The target is a DoxX family membrane protein from Mycobacteriales.

Target sequence: MLSRLSPRQLARALAGMLLTIGTLHFVAPKPFDEIIPEEIPADPRMLTYASGVAEVALGVGLLVPATRKPSAALAAALFVAVYPANINMVRLWWHKPAIYKAIALGRLPLQFPMIAAAIKVFRAS

Starting minibinder: DDDDEIFVVLKALLAFLLYQIAIVISDDDDDDDGDDNTRYVLLLTVVLLFDFLFVLLMILDRRERRRRRRRRRRRRRRR

The two are predicted to dock like this:
Amino acid sequence: MLSRLSPRQLARALAGMLLTIGTLHFVAPKPFDEIIPEEIPADPRMLTYASGVAEVALGVGLLVPATRKPSAALAAALFVAVYPANINMVRLWWHKPAIYKAIALGRLPLQFPMIAAAIKVFRAS
Amino acid sequence: DDDDEIFVVLKALLAFLLYQIAIVISDDDDDDDGDDNTRYVLLLTVVLLFDFLFVLLMILDRRERRRRRRRRRRRRRRR
């Protein structure tokens, strides 16, 4: 009973993800501050807000046909750029109960389908 | 406030799930290789569910750390 979806609908789904997580950076920034690697020489709150702005802007760009193609390319680049924070989450939660580790480890491979989805939208736009 | 954070996160999760449902049931007039795109939409939904679980667990962990610190401060004051 799976729905058939167009590349336009994939772009809408990707936009929804970016708008949601991007907005979350502003309304609940502390979890995002805490996963930023200490090795990055920048204020974590500023990085959280900057990535939130980028994510919301790219989400909006994906919804507009005229900007969809460049927004998809930049979304793919953004997903690559934020991957170190996801790795840092594994490092931070390594000694926590199994459920924490499972979420952190399970999230790492999911980055690749995210990037692939963004590239698919880029090619179809 | 931690309770406000959790409430906001849960509202964002609900809004996203409703948005994804609307996409899945929407008209596909531009029908093409739809099964592949549907799989990507489902994978994106799973990805964001992991991110919501991460956010919620971070908030709950921070609350527990605050509770432990307050209890330790009270014990020090009684000595």

Nothing here was assayed; every structure and every effect on binding is a model's prediction.

The first variant is Y40K+D61N. Binder Y40 lies against target L10, A116, A117 and K120, while D61 forms a salt bridge with target K96. The bottom line is essentially unchanged predicted binding, so the starting design remains the current lead. The lysine keeps the tyrosine's partners, perhaps through its aliphatic stem, and the asparagine only grazes K96.

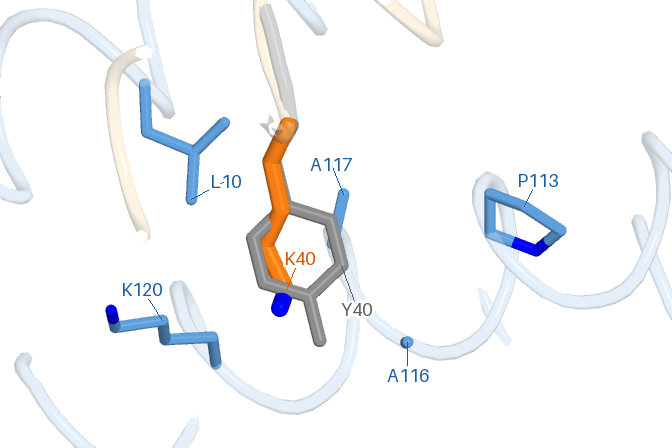
Y40K beside target L10, A116, A117 and K120, with the old side chain gray, the new one orange and target residues blue. The close-ups each come from a single predicted structure, whose polar contacts are dashed; a bond that most other predictions lack is treated as absent in the text.

In F16H+G34W+T38W+D61E, the original phenylalanine covers target G16, M17 and T20. Binder G34 and T38 hydrogen-bond to the target's N-terminal backbone, and D61 pairs with target K96. The predicted outcome is a large loss of binding. No reliable pose emerges, though the tryptophans could plausibly crowd that backbone.

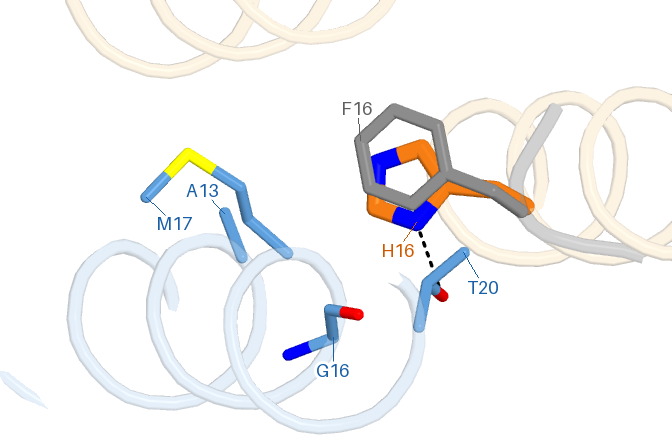
F16H near target A13, G16, M17 and T20.

F50I+D51A+L53F+R65F alters the binder's second helix, where F50 and L53 share target I103, and D51 and R65 form salt bridges with target R107 and E34. So modified, the binder is predicted to bind far less readily. It cannot be placed with confidence; lost charge pairing and altered packing are both possible causes.

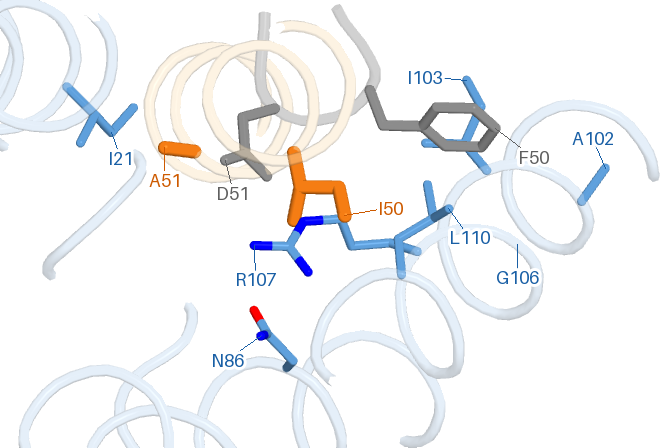
F50I+D51A laid onto the earlier design's pose, near target I21, I103, R107 and L110.

N37S shortens a side chain that hydrogen-bonds to target K120 and the backbone of target L5. This variant is expected to roughly equal the current lead. Serine loses both bonds but rests against target L5, S6 and L10, which may compensate.

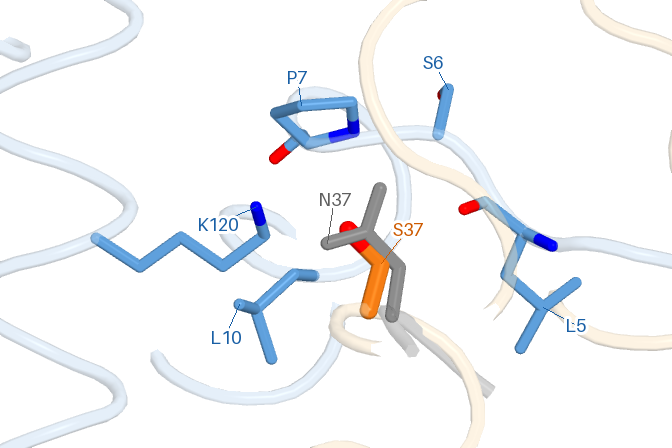
N37S among target L5, S6, L10 and K120.

Y19I+L44N replaces a tyrosine bonded to the backbone of target R12 and a leucine nestled among target A13, L14, M17, M114 and A117. Relative to the current lead, the pair weakens the modelled association. Isoleucine finds no lasting partner, while asparagine bonds to the A13 backbone, probably poor compensation for burying an amide in such greasy surroundings.

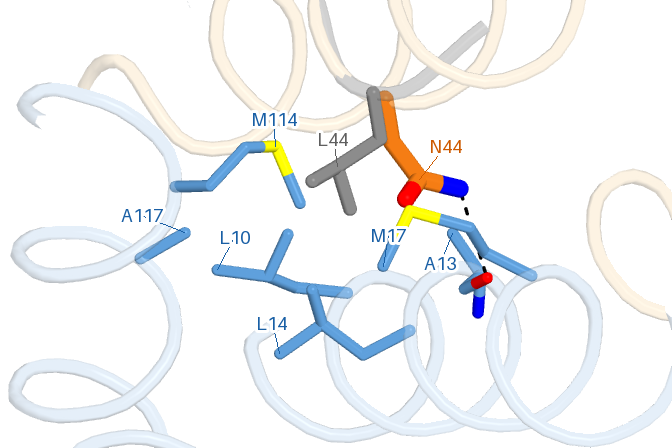
L44N surrounded by target A13, L14, M17, M114 and A117.

V8L enlarges a first-helix residue touching target V27. On balance, predicted binding is unaffected. Leucine meets the same valine, so its extra carbon seems to buy nothing.

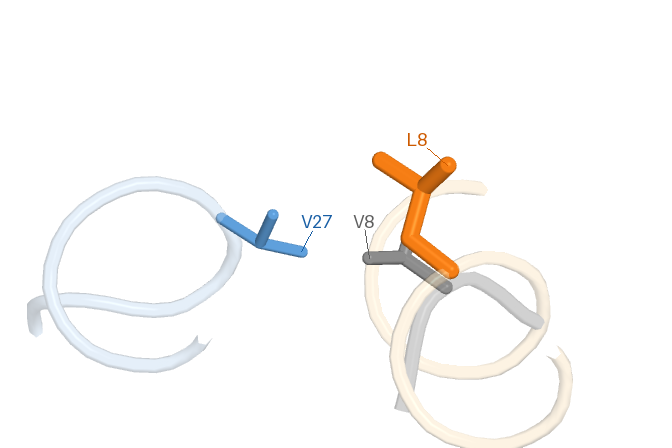
V8L opposite target V27.

D36E lengthens an acid paired with target K120. The computed outcome is a gain in binding, and this becomes the current lead. Glutamate keeps the salt bridge and also lies along the lysine, suggesting that the added methylene supplies useful packing.

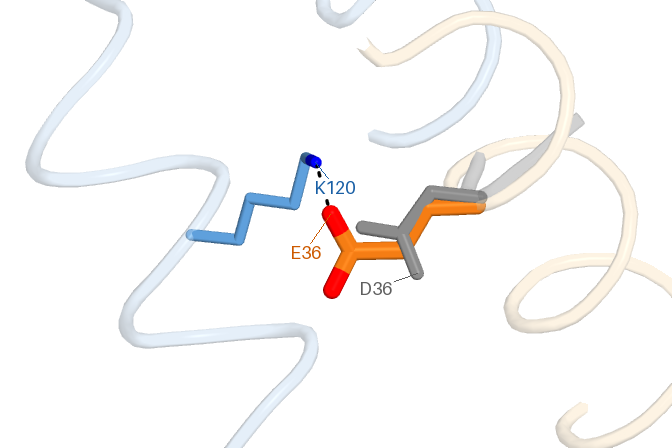
D36E beside target K120.

In D28E+N37R+L42F+D51N, the two aspartates start out paired with target R8 and R107, N37 bonds to target L5 and K120, and L42 has no regular partner. With these substitutions, the binder is expected to bind much less readily. There is no trustworthy pose to inspect, but I suspect the arginine placed near K120, the neutralized acid facing R107, or both.

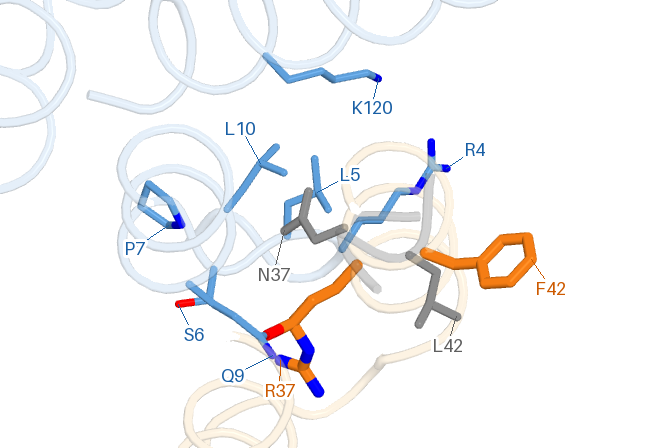
N37R+L42F with target L5, S6, L10 and K120.

N37D puts a charge on the side chain bridging target K120 and the target backbone at L5. The variant is expected to fall short of the current lead. Aspartate gains a salt bridge to K120 but loses the backbone bond, probably because it cannot donate a hydrogen. Nearby binder bonds to target S3, S6 and Q9 also disappear.

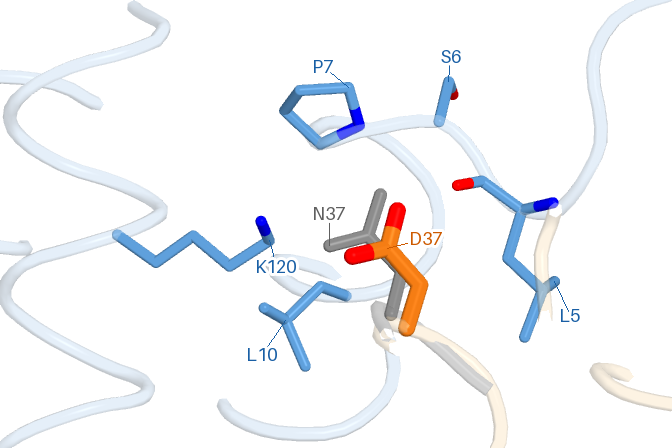
N37D near target L5, S6 and K120.

D35E extends an acid that forms a salt bridge with target R4. The net result is improved predicted binding, and the substitution is kept. Oddly, glutamate gives up the bridge and only brushes target L2, S3 and R4, so the contacts do not explain the gain.

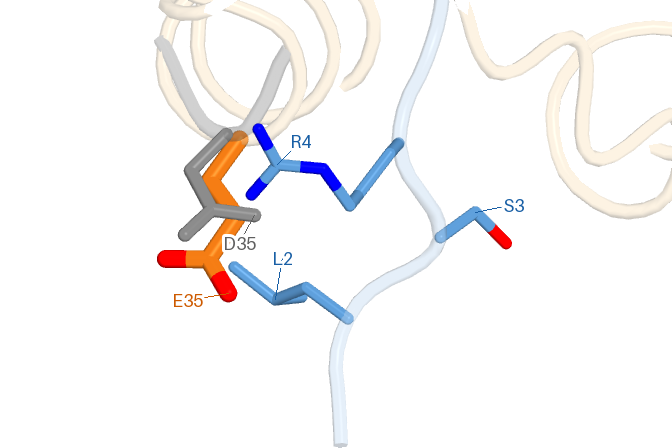
D35E alongside target L2, S3 and R4.

S26E+D33A+T38A+V47A spans the binder's loop and second helix. Beforehand, S26 bonds to target Q9, D33 pairs with target K120, T38 holds the target's N-terminal backbone, and V47 touches target R107, L110 and M114. The outcome is a predicted gain in binding, and all four are carried forward. Binder E26 now forms a salt bridge with target R12, and the A33 backbone bonds to target R4. The other alanines retain contact with target L5, L110 and M114. A better-seated loop may be responsible, but no substitution is tested alone.

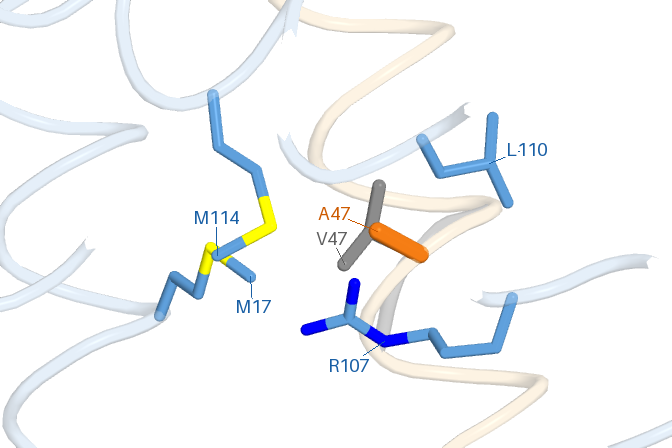
V47A facing target M17, R107, L110 and M114.

N37S+M58S changes the asparagine bonded to target L5 and K120 and a methionine lying against target P31, E34 and W93. Compared with the current lead, the modelled association weakens. Binder S37 bonds to the backbone of target S6 instead, while S58 bonds to E34 and leaves W93. The binder's loop also loses links to target R8 and Q9, which may contribute.

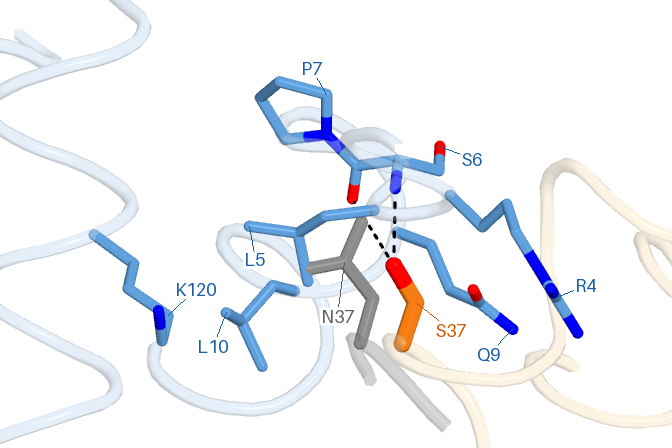
N37S with target L5, S6, Q9 and K120.

V8A+M58S trims the valine touching target V27 along with that same methionine. The binder is now predicted to bind more readily, making this the current lead. Alanine hardly reaches V27, serine again bonds to target E34, and binder V9 picks up target L24. The contrast with the previous variant suggests that V8A helps, that N37S hurts in this background, or both; the effect of M58S itself is unresolved.

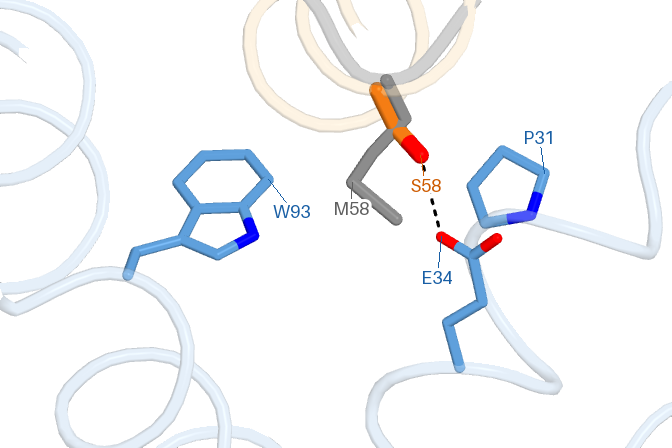
M58S beside target P31, E34 and W93.

Y40L+R77H replaces the tyrosine on target L10, A116, A117 and K120, and an arginine with no persistent target contact. The variant is expected to match the current lead, which stays in place. Leucine meets target L10, P113 and A117, again suggesting that this site needs no aromatic ring.

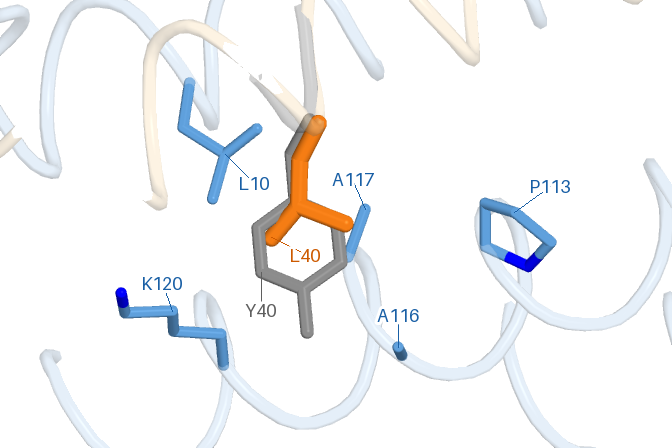
Y40L among target L10, P113, A117 and K120.

In A8G+A12S+F16I+A47M, binder A8 and A12 initially just skim the target, F16 covers target G16 and T20, and A47 meets target L110 and M114. Against the current lead, the computed association is far weaker. Isoleucine keeps the phenylalanine's partners and methionine adds target Q111, but the loop loses bonds to target S6 and Q9. Glycine and serine may destabilize the first helix, or the methionine may shift the binder's seating.

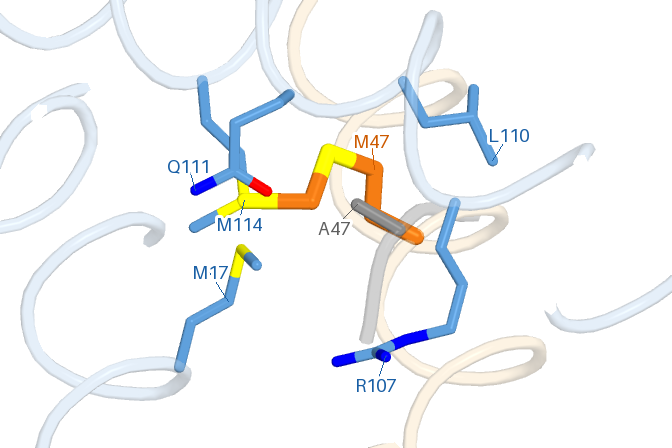
A47M near target L110, Q111 and M114.

L48E introduces an acid where leucine contacts target M17, T20 and I21. The upshot is poorer predicted binding. Glutamate hydrogen-bonds to T20, but that probably cannot repay the cost of stripping water from a charge between hydrophobic residues.

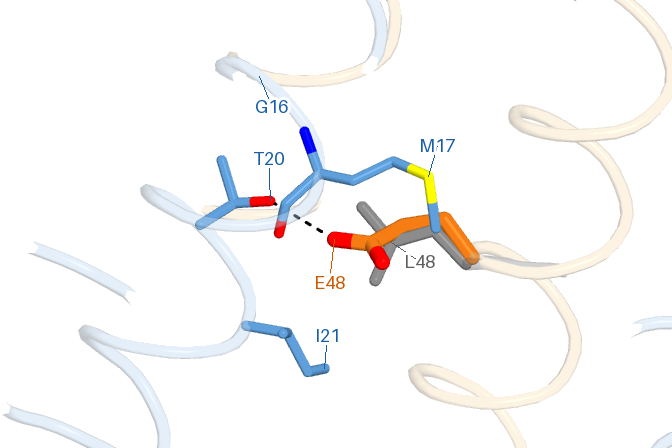
L48E against target G16, M17, T20 and I21.

The best design overall carries V8A+S26E+D33A+D35E+D36E+T38A+V47A+M58S and is predicted to bind far better than the start, with a confidently modelled interface.

Final sequence: DDDDEIFAVLKALLAFLLYQIAIVIEDDDDDDAGEENARYVLLLTVALLFDFLFVLLSILDRRERRRRRRRRRRRRRRR

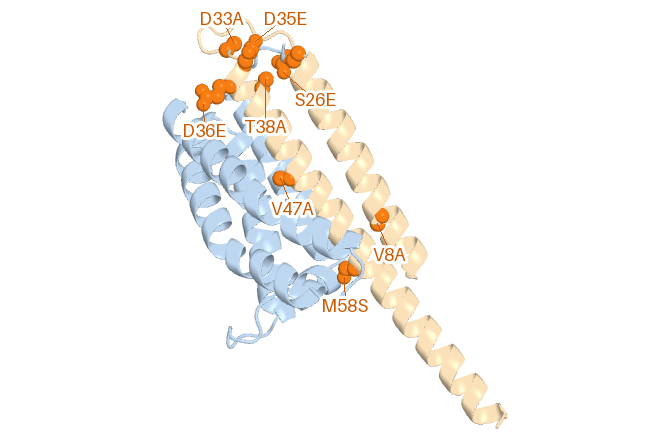
The whole final complex, with the target pale blue, the binder pale orange and side chains that differ from the start as orange spheres.

The predictions favor a hydrophobic helical face bordered by acids. Binder V41, L44 and L48 cover the target from L5 to I21, supported by F16, Y19 and I23 on the binder's first helix. Binder F50, F54 and L57 engage the region around target W93 and I103, and D51 pairs with target R107. Several of these assignments rest only on modelled contacts or grouped substitutions.

At the edge, the clearest preferences are for glutamate at binder positions 35 and 36, and for a neutral hydrogen-bond donor over aspartate at 37. An acid at 26 and small residues at 8, 33, 38, 47 and 58 belong to favorable combinations, while position 40 appears permissive. The predictions argue against burying a charge at 48 and, less directly, against a polar residue at 44, neutralizing 51, replacing F16 or Y19, or adding bulk at 34 and 38.